Researcher: The surface our antibody Fv covers, on a LexA family protein from Tepidiforma, spans helices, strands and loops.

Target: MRPLVSDLELLRAIAAHIEEHGVPPTYRELAQRVGIRHVSVAFYGTCRLIDRGWVRMAWFARSRAIRITDAGRAALDSATPAEVTA

Starting design: VH: QVQLQESGPGLVKPSETLSLTCTVSGYSINNYQYWGWIRQPPGKGLEWIGSIEQRESTKYNPSLKTRVTISVDTSKNQFSLKLSSVTAADTAVYYCARLHVNYDASKGLYDVVLLIWGQGTMVTVSS VL: QSALTQPPSASGSPGQSVTISCTGTSSNIGGYGYVSWYQQHPGKAPKLMIYEDSNRMSGVPDRFSGSKSGNTASLTVSGLQAEDEADYYCSSVTSSNNLVFGGGTKLTVL

The two are predicted to dock like this:
């Protein structure tokens, strides 16, 4: 069984994809980047990032479905090790 | 985990305003989440009423748009529905929900889903 | 009256497969929005089963599968079980940014 992807790891993967391709990833692309076979992990993980306020989805902005917020950028810059998973 | 619970009067008189509140528990409402209201008349299908994300314009079903207001109160962890000038046709079970929105650029398609639903509350419009 | 057309009923015996159709237009299912599917047991709220035409939500058995071709989406329930008896709704979003539902299909397990 594969370990869960941390919120920060997922956020870093989104940021890296945008930097490399100029567009946000699909759920499949995001899952592949973090080494997970099931896209549902990217789906639920993105929901967690929204709940943290680190990313948002924009209904009218087709080319920017997923977008890193100022709070998400700050989390990337500080690289906090605060999540301790059991 | 995350739970949504509708509350409000179960009986509303014709021509008055139907007012419902959805209380969110399990985590805090923020400005990036999408929230919505759906209704289901007895024995009938589902009808989307409208949805809100605070940084974007509110979206309403065109058939109800002139009578509907949806708002969010982050300090109370709640969002609400007001439907004015009700008639018997507005009798239904009302659900609040959390939506999730995505755009798949590889196929050019939008996904809009009702991710988490409240239990529903019956509202009867009767004299 | 519904923006998406579903048969009002469908049935099958335990262990069989049943397919429920959902037909729209190029301005919704066929060209603008993905299809999602919801299951609703009597007296309960709907539950999201399938998103993006064919992706199962966590905890949904793999005997539920979704597909789409042109303006028609399909939900197939294989290995039919008694608890699958419920109402099923398809949903999509239109090019006018409206969330729309099918009229619902009552699935009976014989």
């Amino acid at each position: 069984m594969r370990p869960l992807v941390s919120d920060l790891e997922l956020l870093r993967a989104i940021a890296a994809h945008i930097e490399e391709h100029g567009v946000p990833p699909t759920y499949r692309e995001l899952a592949q980047r973090v080494g997970i076979r099931h896209v549902s992990v990217a789906f639920y993980g993105t929901c967690r990032l929204i709940d943290r306020g680190w990313v948002r989805m924009a209904w009218f902005a087709r080319s920017r479905a997923i977008r890193i917020t100022d709070a998400g950028r700050a989390a990337l810059d500080s690289a906090t090790p605060a999540e301790v998973t059991a | 985990q995350v739970q949504l619970q509708e509350s409000g009067p179960g009986l509303v008189k014709p021509s008055e305003t139907l007012s419902l509140t959805c209380t969110v528990s399990g985590y805090s409402i923020n400005n990036y989440q999408y929230w919505g209201w759906i209704r289901q008349p007895p024995g009938k299908g589902l009808e989307w009423i409208g949805s809100i994300e605070q940084r974007e314009s509110t979206k309403y079903n065109p058939s109800l748009k002139t009578r509907v207001t949806i708002s969010v109160d982050t300090s109370k962890n709640q969002f609400s529905l007001k439907l004015s000038s009700v008639t018997a046709a507005d009798t239904a079970v009302y659900y609040c929900a959390r939506l999730h929105v995505n755009y798949d650029a590889s196929k050019g398609l939008y996904d809009v889903v009702l991710l988490i639903w409240g239990q529903g509350t019956m509202v009867t419009v009767s004299s | 009256q519904s923006a998406l057309t579903q048969p009002p009923s469908a049935s099958g015996s335990p262990g069989q497969s049943v397919t429920i159709s959902c037909t729209g237009t190029s301005s919704n299912i066929g060209g603008y929005g993905y299809v999602s599917w919801y299951q609703q047991h009597p007296g309960k709220a709907p539950k999201l089963m399938i998103y993006e035409d064919s992706n199962r939500m966590s905890g949904v058995p793999d005997r539920f599968s979704g597909s789409k071709s042109g303006n028609t989406a399909s939900l197939t329930v294989s290995g039919l079980q008694a608890e699958d008896e419920a109402d099923y709704y398809c949903s999509s979003v239109t090019s006018s940014n409206n969330l729309v539902f099918g009229g619902g299909t009552k699935l009976t397990v014989l």

Modeller: Every structure and binding effect here is computed, not measured. Binder residues carry HC or LC, for heavy or light chain, and the rest are the target's. Numbering is sequential along each chain.

Researcher: Would Y to D at HC position 110 beat the starting design?

Modeller: Probably not; it is predicted to fall short. HC Y110 lies against W59 and R62 and hydrogen-bonds to their backbones. The variant has no reliable pose, perhaps because this design depends on that ring.

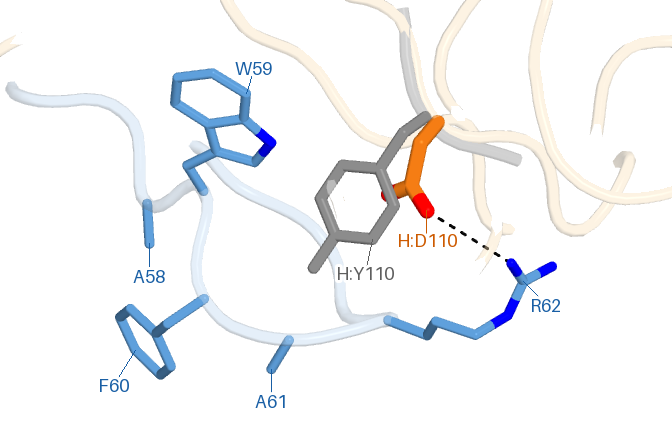
HC Y to D at position 110 near W59 and R62, with the old side chain gray, the new orange and target residues blue. Only one of the repeated predictions is pictured each time, with dashes for its possible hydrogen bonds; some don't hold up in repeat predictions, and the text doesn't count them.

Researcher: Does binding rise with Q to T at HC position 33 and S to R at HC position 106?

Modeller: No, predicted binding falls. HC Q33 hydrogen-bonds to D51, while HC S106 grazes T26. Threonine may be too short to reach, but the pose is uncertain and neither replacement is isolated.

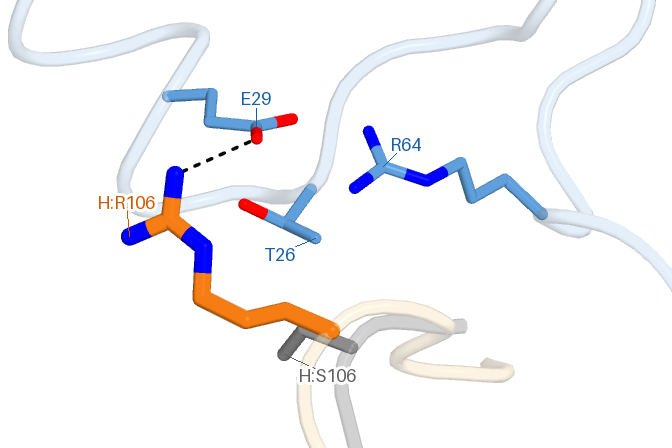
HC S to R at position 106, with T26, E29 and R64.

Researcher: Is S to T at HC position 106, with Y to D at LC position 51, an upgrade?

Modeller: No, a predicted downgrade, without a dependable pose. Framework residue LC Y51 rests on F43, so swapping its ring for a charge plausibly costs more than altering the marginal HC S106.

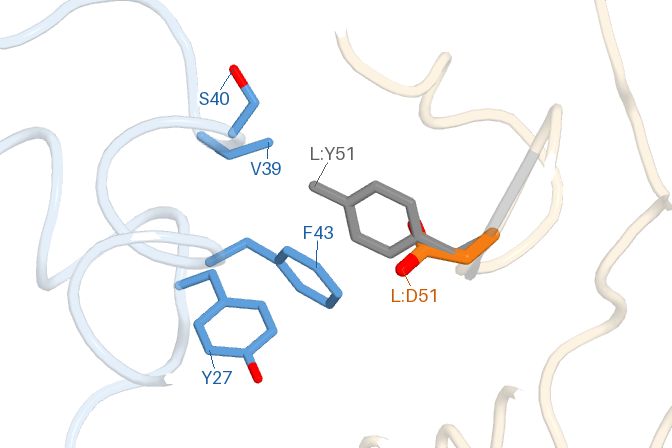
LC Y to D at position 51, overlaid on the earlier pose, near V39 and F43.

Researcher: N to E at LC position 55 and S to N at LC position 58: gain, loss or wash?

Modeller: A predicted gain, and both carry forward. In CDR-L2, LC E55 settles against V39, which asparagine only brushed. LC N58 keeps serine's contact and backbone hydrogen bond with Y44. HC L99 replaces HC Y110 against W59. This step can't apportion the credit.

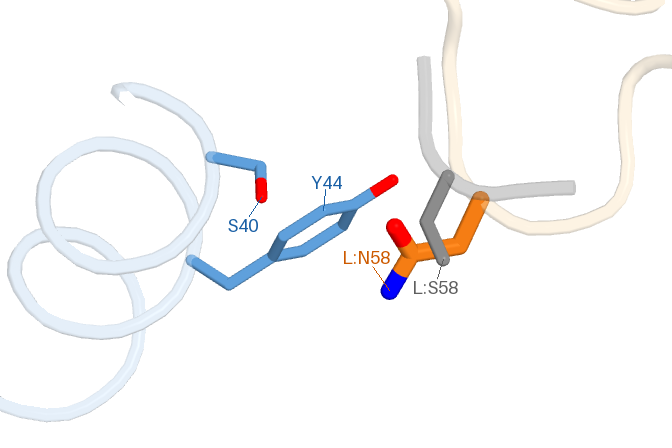
LC S to N at position 58, with S40 and Y44.

Researcher: Would H to Y at HC position 100 beat the best design so far?

Modeller: Probably not; it is predicted to fall far short. HC H100, in CDR-H3, hydrogen-bonds to the target's Y27 and nestles against F43 and C47. Tyrosine gives no trustworthy pose and may be too large.

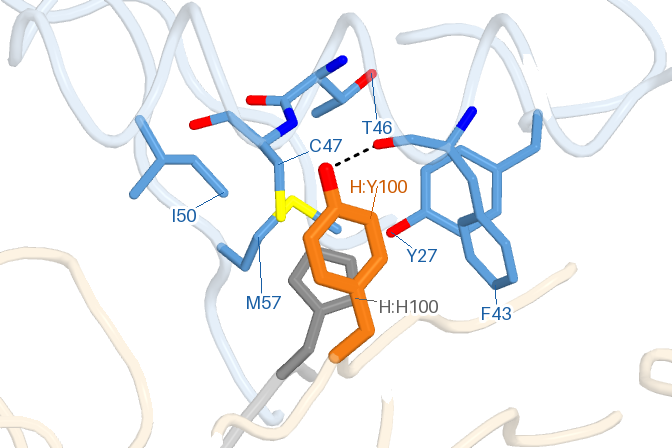
HC H to Y at position 100, with target Y27, F43 and C47.

Researcher: Does binding rise after Y to M at HC position 27 and L to F at HC position 99?

Modeller: No, predicted binding falls sharply. HC Y27 leans on D51 and HC L99 on W59. Either replacement could upset the fit, but the pose is too doubtful to tell.

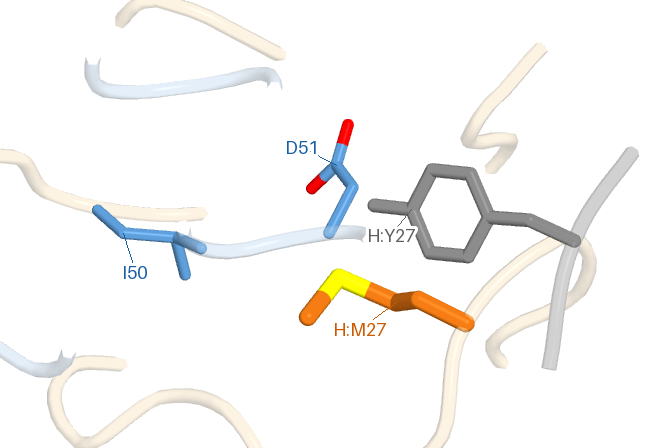
HC Y to M at position 27, with I50 and D51.

Researcher: Is N to V at HC position 102 an upgrade?

Modeller: No, a large predicted downgrade, with no settled pose. HC N102 fits against the target's Y27 and M57, where a branched, nonpolar side chain may sit poorly.

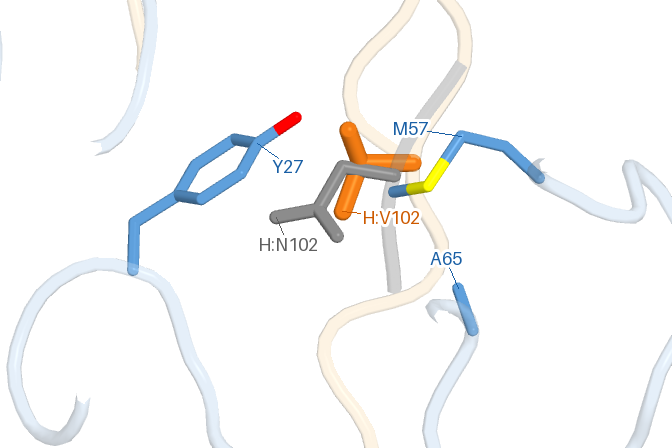
HC N to V at position 102, with target Y27 and M57.

Researcher: Quick check on Y to H at HC position 103: gain, loss or wash?

Modeller: A predicted gain, so it stays. Tyrosine contacts S63 and A65; histidine contacts R62 and S63 and hydrogen-bonds to the R62 backbone. The smaller ring seems to suit this loop. HC Y110 regains W59, while HC L99 leaves it and HC Y34 loses its hydrogen bond there.

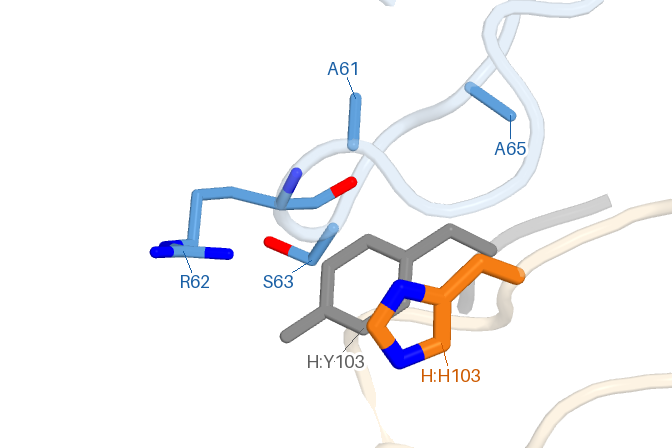
HC Y to H at position 103, with R62, S63 and A65.

Researcher: Would R to K at HC position 98, with N to D at HC position 102, beat the best design so far?

Modeller: Probably not; predicted binding is weaker. HC K98 preserves the salt bridge to D51. HC D102 keeps the target's Y27 but loses M57, possibly because charge is unwelcome beside methionine. Either replacement could be responsible.

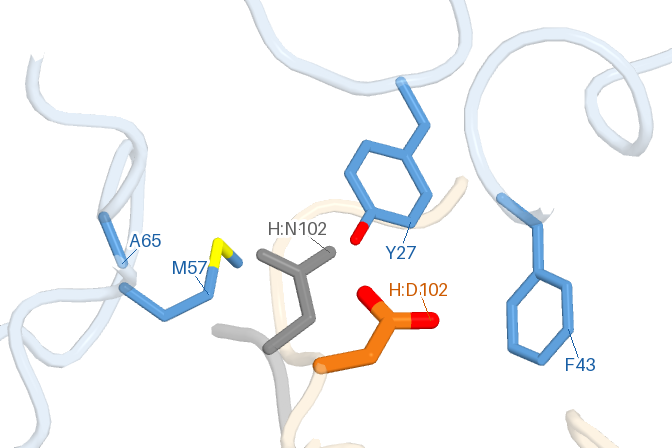
HC N to D at position 102, with target Y27, F43 and M57.

Researcher: Does binding rise after Y to V at HC position 110?

Modeller: No, it drops steeply in the predictions. Tyrosine now touches W59 and F60 and hydrogen-bonds to the A61 backbone. Valine, short and nonpolar, holds no stable contact, and new hydrogen bonds from other residues apparently don't compensate.

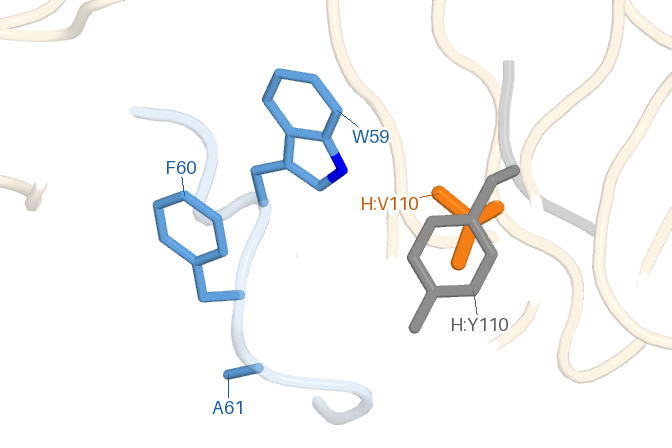
HC Y to V at position 110, with W59, F60 and A61.

Researcher: Is H to L at HC position 100 an upgrade?

Modeller: No, a large predicted downgrade. Leucine still meets the target's Y27, F43 and C47 but cannot form histidine's hydrogen bond, and other CDR-H3 contacts slip. Since tyrosine also loses, both size and polarity probably matter.

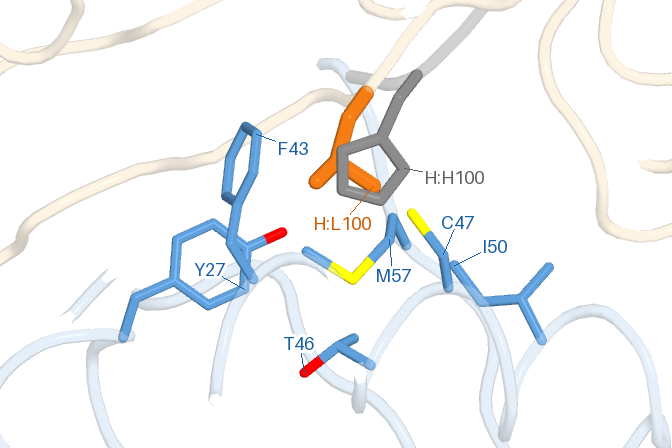
HC H to L at position 100, with target Y27, F43 and C47.

Researcher: Y to K at HC position 27: gain, loss or wash?

Modeller: A large predicted loss. Despite its opposite charge, lysine hardly reaches D51. CDR-H1 contacts rearrange, and HC N30 loses its hydrogen bonds to the I50 and D51 backbones. The ring may brace this loop.

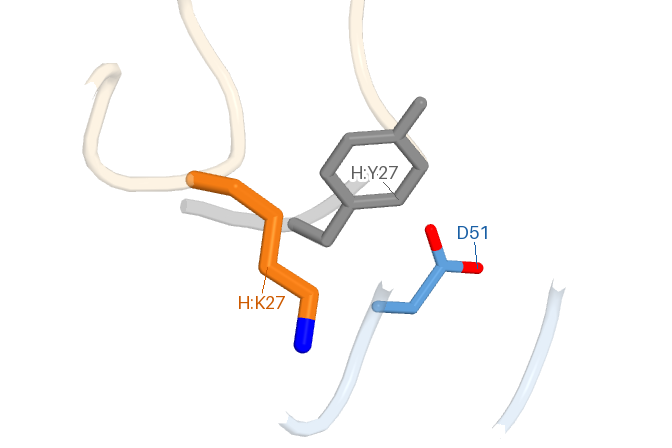
HC Y to K at position 27, with D51.

Researcher: Would N back to S at LC position 58 beat the best design so far?

Modeller: Probably not; it is predicted to fall short. Asparagine therefore helps here, although both residues meet Y44 in the same way, so the contacts don't explain why.

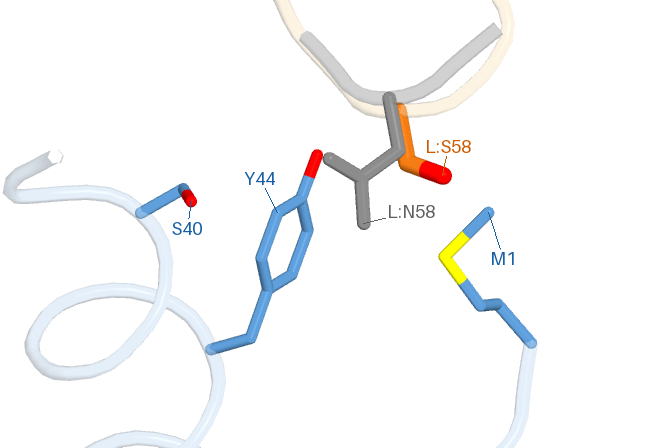
LC N to S at position 58, with S40 and Y44.

Researcher: Does binding rise with Y to W at HC position 32 and Y to D at HC position 110?

Modeller: Yes, predicted binding rises, and both are kept. HC W32 offers a broader ring to the same G53, R56 and T69. HC D110 gives up F60 and A61 but stays against W59 and forms a salt bridge with R62. Aspartate alone loses in the starting design, so tryptophan or the intervening replacements may change its effect.

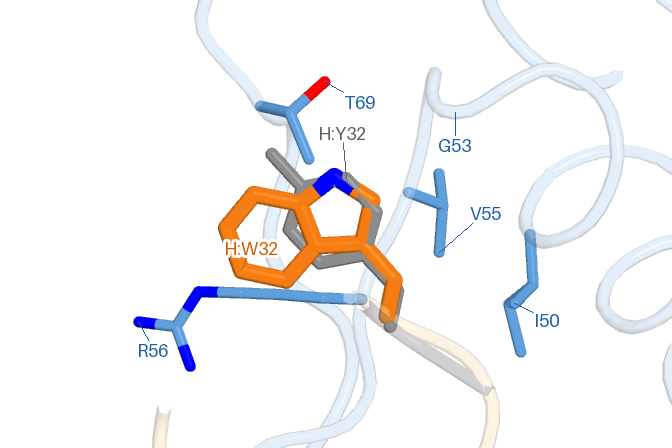
HC Y to W at position 32, with G53, R56 and T69.

Researcher: Is D to T at HC position 104, with A to V at HC position 105, an upgrade?

Modeller: No, a large predicted downgrade, with no credible pose. Both original residues skim T26, and HC A105 also R64. Such light contacts explain little; branched side chains might distort CDR-H3.

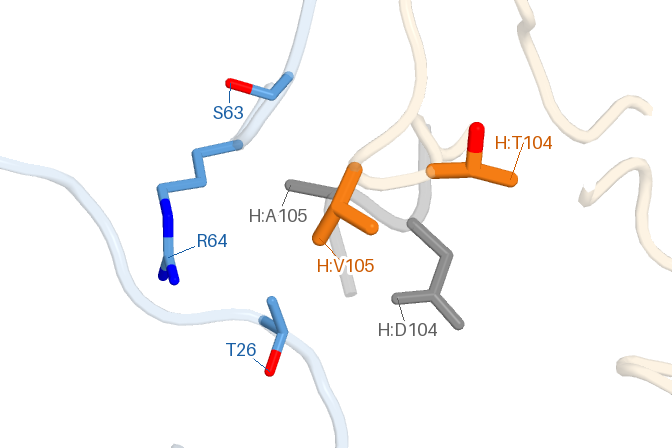
HC D to T at position 104 and A to V at position 105, with T26, S63 and R64.

Researcher: Which design is best overall?

Modeller: The one carrying HC W32, HC H103, HC D110, LC E55 and LC N58. It has a confidently modelled interface and is predicted to bind far better than the start.

Final design: VH: QVQLQESGPGLVKPSETLSLTCTVSGYSINNWQYWGWIRQPPGKGLEWIGSIEQRESTKYNPSLKTRVTISVDTSKNQFSLKLSSVTAADTAVYYCARLHVNHDASKGLDDVVLLIWGQGTMVTVSS VL: QSALTQPPSASGSPGQSVTISCTGTSSNIGGYGYVSWYQQHPGKAPKLMIYEDSERMNGVPDRFSGSKSGNTASLTVSGLQAEDEADYYCSSVTSSNNLVFGGGTKLTVL

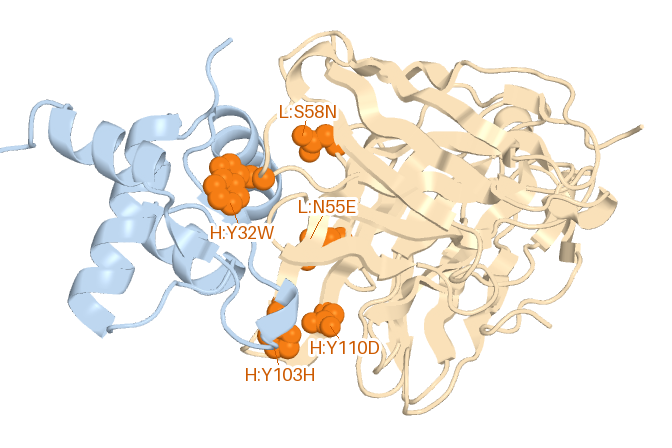
The final complex, with the target pale blue, the binder pale orange and changed side chains as orange spheres.

Researcher: What does this target want from a binder?

Modeller: The predictions favor aromatic and nonpolar cover for F43 and W59, including LC Y51, HC Y34 and HC V101. Around D51, they favor a ring at HC 27, hydrogen bonding from HC N30 and HC Q33, and positive charge at HC 98. Near the target's Y27, they prefer compact, neutral, polar HC H100 and HC N102.

The R62 loop suits HC H103 and, in the final combination with HC W32, negative charge at HC 110. Beside Y44, LC 58 does better as asparagine than serine.

They argue against tyrosine or leucine at HC 100, valine at HC 102 or HC 110, lysine at HC 27, and assuming that lightly touching loop residues are free to change.